Researcher: The target is an HMA domain-containing protein from Micrococcales: MTTSTFKITGLTCGHCVNAVKEEVGELAGVESAEVELVKGGESTLTIQADRALTKADIAPAIEEAGESYAIVG

The starting antibody Fv, numbered sequentially along its heavy (H:) and light (L:) chains, is: VH: EVKLVESGGGLVQPGGSLRLACATSGFTFSDHWMSWVRQPPGKALEWLGFITTEKNSNTTEYSASVKGRFTISRDNSQSSLYLQMNTLRAEDSATYYCAREPKKKRFILDYWGQGTLVTVSA VL: DIVMTQSPSSLAVSAGEKVTMNCKSSQSLRVLGFPKDFLAWYQQKPGQSPKLLIYWASDRYSGVPDRFTGSGSGTDFALTISSVQAEDLAVYYCKQDYDDPTFGGGTKLEIK

In silico complex, binder last:
Amino acid sequence: MTTSTFKITGLTCGHCVNAVKEEVGELAGVESAEVELVKGGESTLTIQADRALTKADIAPAIEEAGESYAIVG
Amino acid sequence: EVKLVESGGGLVQPGGSLRLACATSGFTFSDHWMSWVRQPPGKALEWLGFITTEKNSNTTEYSASVKGRFTISRDNSQSSLYLQMNTLRAEDSATYYCAREPKKKRFILDYWGQGTLVTVSA
Amino acid sequence: DIVMTQSPSSLAVSAGEKVTMNCKSSQSLRVLGFPKDFLAWYQQKPGQSPKLLIYWASDRYSGVPDRFTGSGSGTDFALTISSVQAEDLAVYYCKQDYDDPTFGGGTKLEIK
Repeated sequence: MTTSTFKITGLTCGHCVNAVKEEVGELAGVESAEVELVKGGESTLTIQADRALTKADIAPAIEEAGESYAIVG
Repeated sequence: EVKLVESGGGLVQPGGSLRLACATSGFTFSDHWMSWVRQPPGKALEWLGFITTEKNSNTTEYSASVKGRFTISRDNSQSSLYLQMNTLRAEDSATYYCAREPKKKRFILDYWGQGTLVTVSA
Repeated sequence: DIVMTQSPSSLAVSAGEKVTMNCKSSQSLRVLGFPKDFLAWYQQKPGQSPKLLIYWASDRYSGVPDRFTGSGSGTDFALTISSVQAEDLAVYYCKQDYDDPTFGGGTKLEIK
């Protein structure tokens, strides 16, 4: 398994965390996704998958999770 | 076309239990997070909790006022949402609504049922 | 919990008049990286369930007449009805969507 890490904005609570984990978890080859929440700031998304993931790979999942979320790093 | 119909309300004694149901139609129920909201007679609305989808193992979250006493569940094969209420108190007397979250716009409740009245009285 | 305070608690106006009601949150409803505030408005007519009017402080939900306008940011928000119709008789609730939702106490609008 390969770990990929991203910074996400727009997350405020467990509701948001659940939305991100739900959509990222549906991506092909993803085993798990965890979010270290910083309410209203830059949160850290950590993904375990069968390959290294890029910003482009996860972008559709982040958009599907919520229109107010953005990948910033 | 989207329709939510609550049932199961009634009169119950303090300390009792009651199970509410929300039958849904007109949308793909299994794709949507769902919430319960209540309104005591003549008072403001109070959100109670949500349930996610099977993609997130039907994870639930509750407001502090009902956590530990109320349980939200769903049955996707019947397009139905449930609220199990235990250890009921007089302050739980309210009209109970189920409500749908739209996709991508989390926290928003775009469709509501008509409500079912719960009265907790000795 | 984020406390939502609405004012006035009630008001009465004639049809065709402009009304503004206010909602104040105990903390900012804005997040880094998104230019909109997490505030919604609901209308509840007598004997009916709530209906969504406005989300993200100023975005009208589908089918909502353009006489309803949401405004404000941070902690101070308003709902304006530019020309009140008889069918607008209702209680109006604001709700924050920043954290686990909380509703304001409501503003009751009556038509003289």

Modeller: All structures and outcomes here are computed predictions, with no experimental confirmation.

Researcher: Would a variant with H:Glu101→Thr and H:Pro102→Ile be preferred over the starting design?

Modeller: Yes, it is predicted to bind better and becomes the parent for the next trial. In CDR-H3, H:Glu101's hydrogen bond to target His15 disappears, and neither new residue makes a lasting contact. However, H:Arg106 switches its hydrogen bonding from the target's Ala65 backbone to Thr12 and the Gly10 backbone. The loop may sit more favorably, though neither substitution can be credited alone.

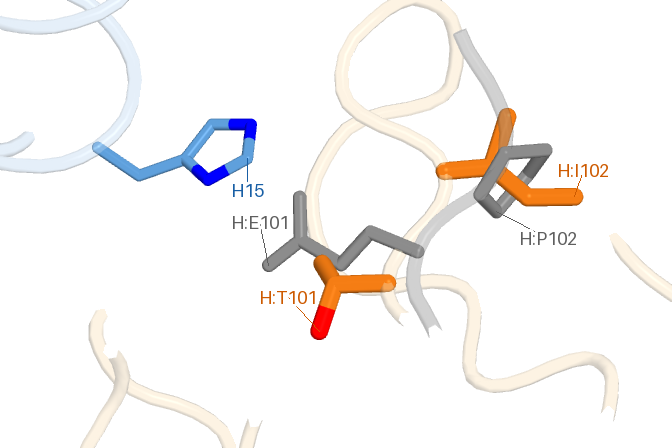
H:Glu101→Thr and H:Pro102→Ile, with old side chains gray, new ones orange and target His15 blue. These views use one predicted model apiece and draw its polar contacts as dashes; the discussion ignores those that don't recur across predictions.

Researcher: Does binding survive H:Lys103→Ile intact?

Modeller: No, predicted binding weakens, so the parent stays. Both side chains rest against target Ala19, but only lysine forms salt bridges with Glu22 and Glu23 on the same helix. This acidic patch seems to need a positive partner from CDR-H3.

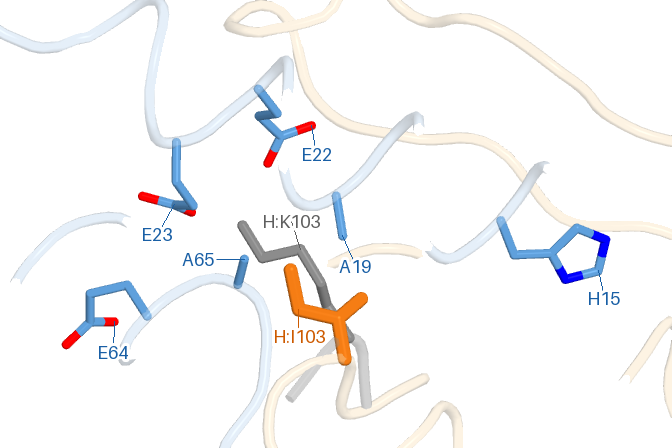
H:Lys103→Ile near target Ala19, Glu22 and Glu23.

Researcher: Tell me whether combining H:Arg106→Leu and L:Asp99→Val gains or loses affinity.

Modeller: It loses a great deal of predicted affinity and is dropped. Leucine lies against target Cys16 but cannot reproduce arginine's hydrogen bonds to Gly10, Thr12 and Ser68. In CDR-L3, valine gives up a salt bridge with target Lys39 and only grazes Thr12 and Cys13. H:Lys103 also loses its bridge to target Glu23. The trial cannot divide the cost between the substitutions.

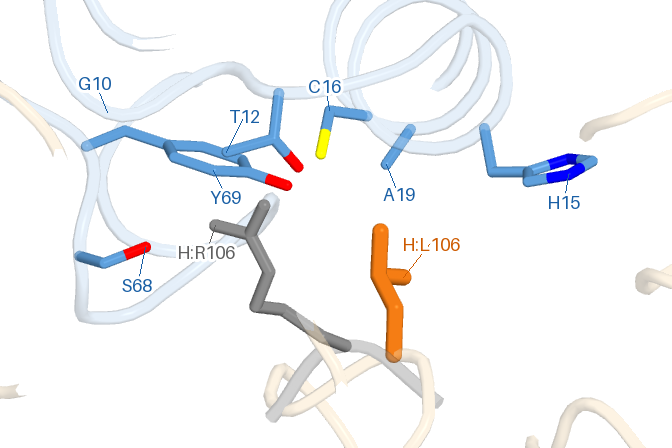
H:Arg106→Leu with target Gly10, Thr12, Cys16 and Ser68.

Researcher: How would you describe the impact of L:Gly33→Asn on binding?

Modeller: Positive, by prediction, and this becomes the parent. Glycine has no stable partner here in CDR-L1, whereas asparagine hydrogen-bonds to Thr9 on a target strand. The benefit could come from reaching that strand or from replacing a very flexible residue.

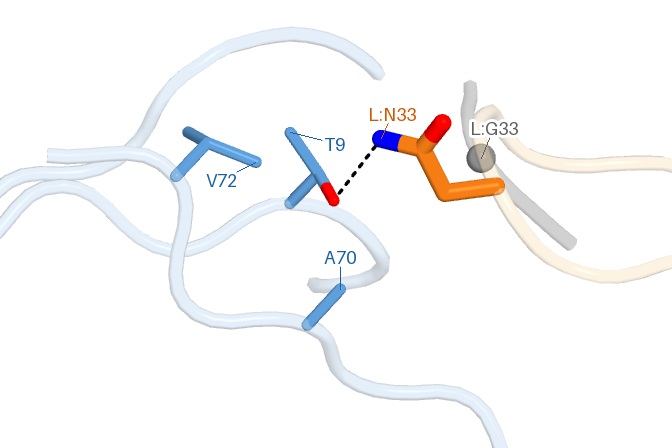
L:Gly33→Asn beside target Thr9, Ala70 and Val72.

Researcher: Would H:Trp33→His with H:Lys55→Tyr be preferred over the parent?

Modeller: No, the parent is expected to bind far better. In CDR-H1, histidine keeps the hydrogen bond to target Glu22 and adds one to His15, but loses tryptophan's contact with Ala19. In CDR-H2, tyrosine touches target Glu22 without reaching Glu26 as lysine does. Other losses include H:Lys103's salt bridge to target Glu22. A smaller ring and less positive charge may both hurt against this acidic helix.

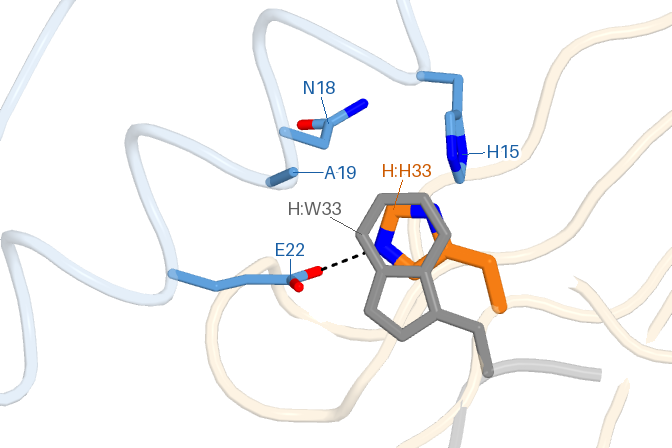
H:Trp33→His with target His15, Asn18, Ala19 and Glu22.

Researcher: Does binding hold up under L:Asp100→Pro?

Modeller: Yes, modelled binding is about the same, and the parent stays. This CDR-L3 position trades a hydrogen bond to target His15 for packing against Cys13 and His15, while H:Glu61 loses its bond to target Asn18. The changes may roughly cancel.

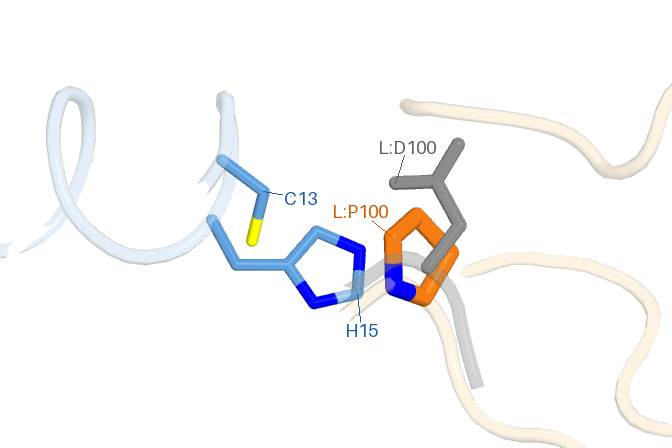
L:Asp100→Pro beside target Cys13 and His15.

Researcher: Does the L:Phe34→Leu variant gain or lose affinity?

Modeller: It loses predicted affinity and is set aside. This CDR-L1 phenylalanine lies against Glu67 and Ser68 in a target loop. Leucine reaches only Ser68, suggesting that being hydrophobic is not enough.

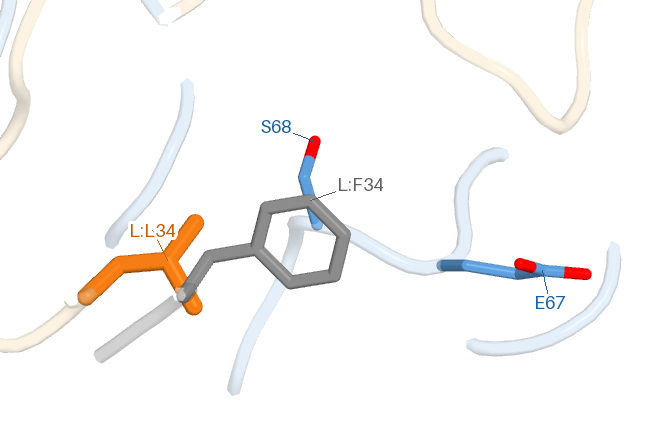
L:Phe34→Leu with target Glu67 and Ser68.

Researcher: What impact does L:Asp97→Asn have on binding?

Modeller: A positive one in the prediction, so it joins the parent. Neither residue at this CDR-L3 position holds a contact with the target. Elsewhere, H:Thr52 comes against target Asn18 and L:Asp100 loses its hydrogen bond to target His15, which does not clearly explain the gain. Removing a negative charge might help with an acidic target.

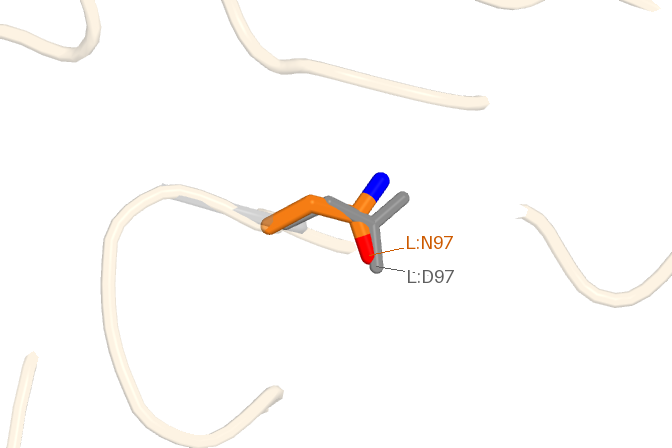
L:Asp97→Asn, with no target residue close enough to draw.

Researcher: Would H:Arg106→Ser engage the target better than the parent?

Modeller: No, the parent is predicted to bind better. The hydrogen bonds to target Gly10, Thr12 and Ser68 vanish, presumably because serine is too short. H:Lys105 and L:Trp56 also stop packing against target Glu67, although the tryptophan gains a hydrogen bond to it.

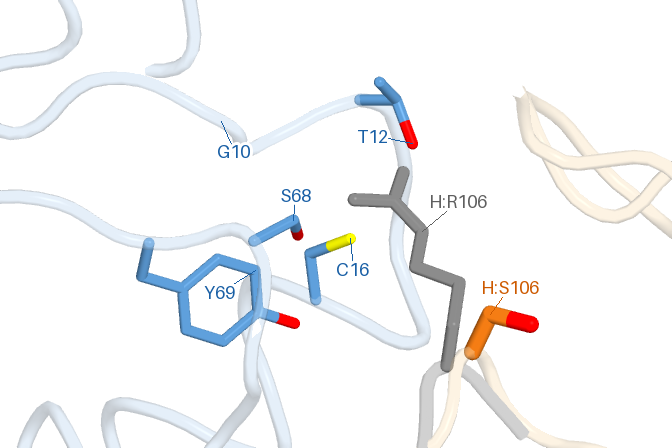
H:Arg106→Ser near target Gly10, Thr12 and Ser68.

Researcher: Does binding survive L:Asn33→Leu?

Modeller: Yes, predicted binding is essentially intact, though the parent keeps asparagine. Leucine loses the hydrogen bond to target Thr9 and merely brushes Thr9, Ala70 and Val72. That bond therefore looks dispensable, and the earlier gain may owe more to replacing glycine.

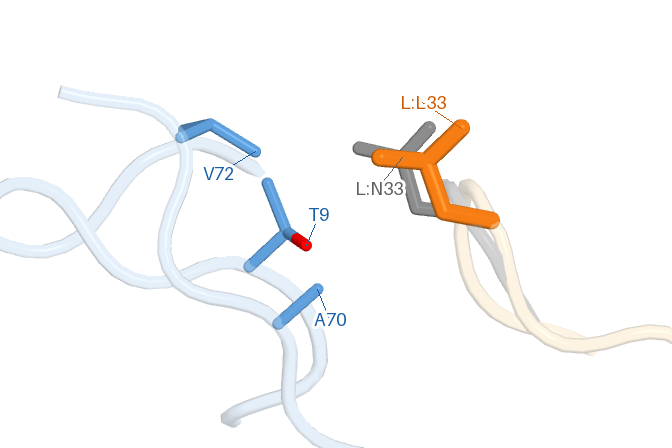
L:Asn33→Leu beside target Thr9, Ala70 and Val72.

Researcher: Tell me whether L:Phe34→His gains or loses affinity.

Modeller: It loses computed affinity, so phenylalanine stays. Histidine keeps target Ser68 but loses Glu67, and L:Asn33's bond to target Thr9 also goes. New contacts elsewhere, including with target Gly40, apparently cannot make up for the smaller, more polar ring.

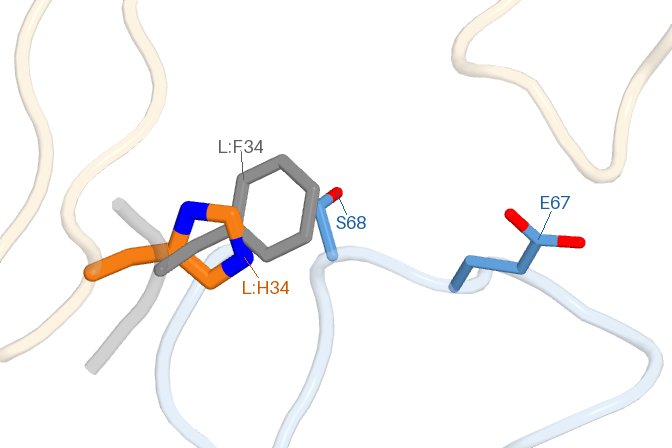
L:Phe34→His with target Glu67 and Ser68.

Researcher: How would you describe the impact of H:Trp33→Tyr?

Modeller: Negative for predicted binding, and the parent is kept. Tyrosine still hydrogen-bonds to target Glu22 and rests against it, but no longer covers His15, Asn18 or Ala19. H:Thr52 and H:Thr53 also lose contacts with that helix. Tryptophan's breadth probably matters beyond its hydrogen bond.

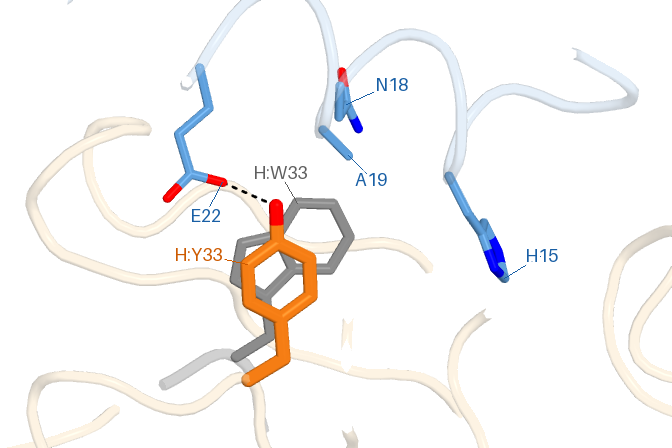
H:Trp33→Tyr with target His15, Asn18, Ala19 and Glu22.

Researcher: Would the L:Phe34→Val variant be preferred?

Modeller: No, the parent is expected to bind better. Valine touches target Ser68 but not Glu67, and L:Asn33 loses its bond to target Thr9. Leucine, histidine and valine all miss Glu67, making that the likeliest shared cause.

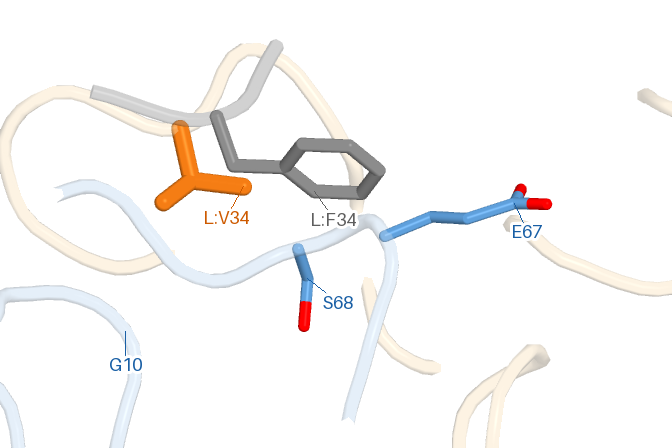
L:Phe34→Val near target Gly10, Glu67 and Ser68.

Researcher: Does binding come through L:Asp100→Glu intact?

Modeller: Yes, it is modelled as about equal, and aspartate stays. In the current parent, aspartate only skims target Cys13 and His15, and glutamate makes no persistent contact. With the charge preserved, there seems little to lose.

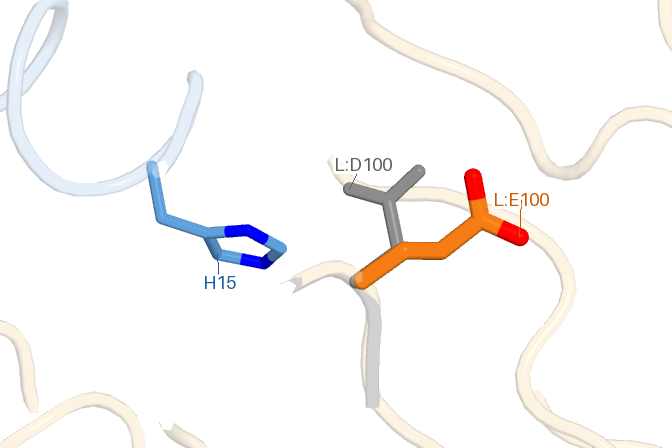
L:Asp100→Glu near target His15.

Researcher: Does H:Asn56→Tyr with L:Phe38→Ser gain or lose affinity?

Modeller: Neither; predicted affinity is about unchanged, and the parent stands. In CDR-H2, tyrosine gives up a hydrogen bond to target Asn18 and lies along Asn18, Lys21 and Glu22. In CDR-L1, serine loses phenylalanine's contact with target Ser68. The substitutions might offset each other, or each might matter little.

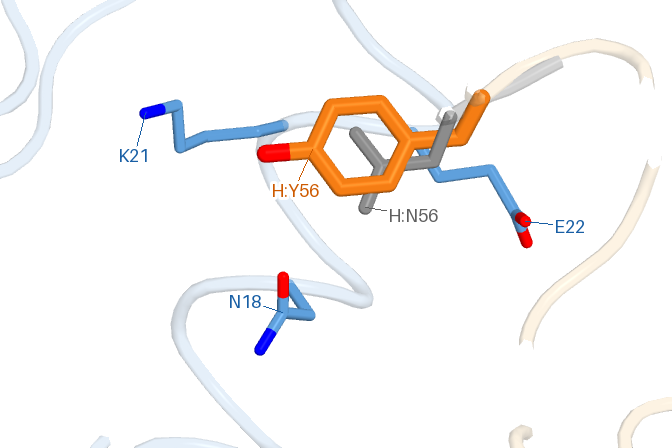
H:Asn56→Tyr beside target Asn18, Lys21 and Glu22.

Researcher: What is the impact of H:Arg106→Ile on binding?

Modeller: Strongly negative in the prediction, so arginine stays. Isoleucine meets target Tyr69 but forfeits the hydrogen bonds to Gly10, Thr12 and Ser68, while H:Phe107 loses contact with target Ala19. Serine loses the same bonds at less cost, so a branched, nonpolar side chain may be especially ill-suited among these polar groups.

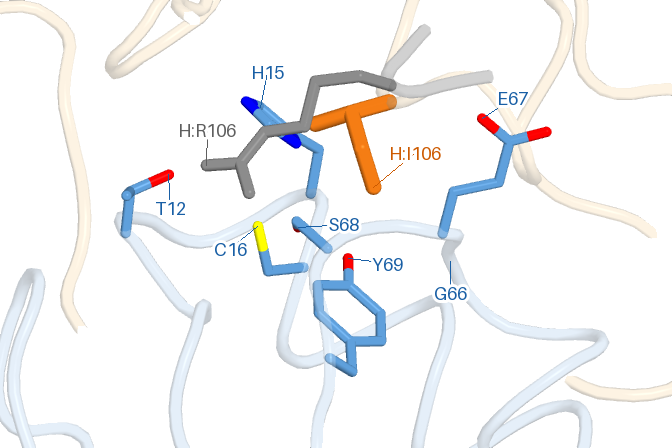
H:Arg106→Ile with target Thr12, Ser68 and Tyr69.

Researcher: Would H:Phe50→Arg be preferred over the parent?

Modeller: No; neither is predicted to bind better, and the parent remains. This CDR-H2 phenylalanine packs against target His15 and Asn18. Arginine loses Asn18 but keeps His15 and hydrogen-bonds to it. Nearby contacts shift in both directions, plausibly making an even trade.

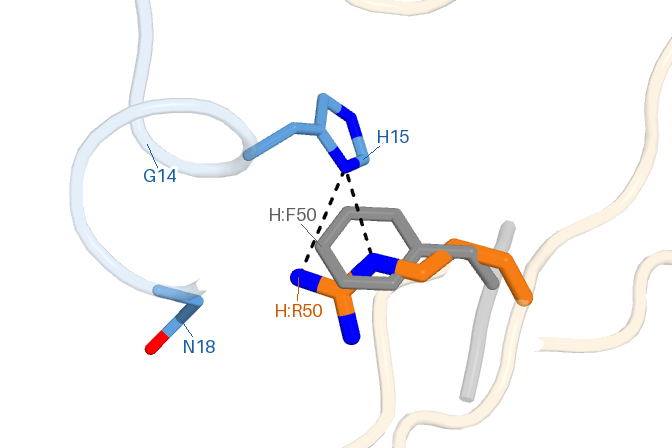
H:Phe50→Arg beside target Gly14, His15 and Asn18.

Researcher: Which design is best overall?

Modeller: The one carrying H:Glu101→Thr, H:Pro102→Ile, L:Gly33→Asn and L:Asp97→Asn. It has a confidently modelled interface and is predicted to bind far better than the start: VH: EVKLVESGGGLVQPGGSLRLACATSGFTFSDHWMSWVRQPPGKALEWLGFITTEKNSNTTEYSASVKGRFTISRDNSQSSLYLQMNTLRAEDSATYYCARTIKKKRFILDYWGQGTLVTVSA VL: DIVMTQSPSSLAVSAGEKVTMNCKSSQSLRVLNFPKDFLAWYQQKPGQSPKLLIYWASDRYSGVPDRFTGSGSGTDFALTISSVQAEDLAVYYCKQNYDDPTFGGGTKLEIK

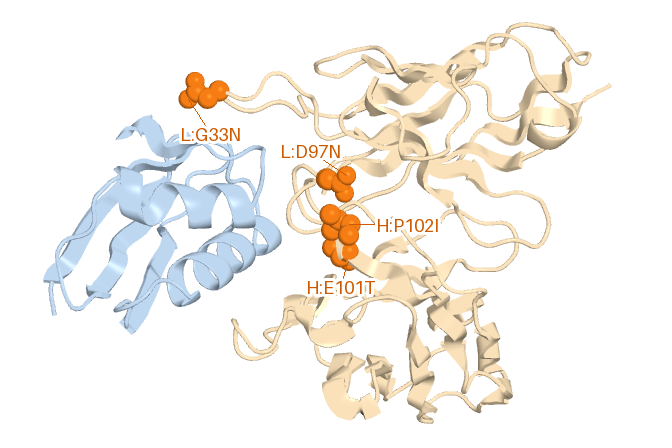
The final complex, with the target pale blue, the binder pale orange and side chains that differ from the start as orange spheres.

Researcher: What does this target want from a binder?

Modeller: The predictions favor a long hydrogen-bond donor, H:Arg106, for target Gly10, Thr12 and Ser68, and a positive charge, H:Lys103, for target Glu22 and Glu23. They also favor broad aromatic rings: H:Trp33 along the target helix from His15 to Glu22, and L:Phe34 across target Glu67 and Ser68. Salt bridges from H:Lys104, H:Lys105 and L:Asp99 to target Glu64, Glu67 and Lys39, respectively, accompany these, though no trial isolates them.

Around those anchors, they favor H:Thr101 with H:Ile102, a neutral L:Asn97, and asparagine or leucine over glycine at L:33, while H:50 and L:100 tolerate the alternatives tried. They argue against shrinking the aromatic anchors or replacing H:Lys103 or H:Arg106 with shorter, uncharged side chains.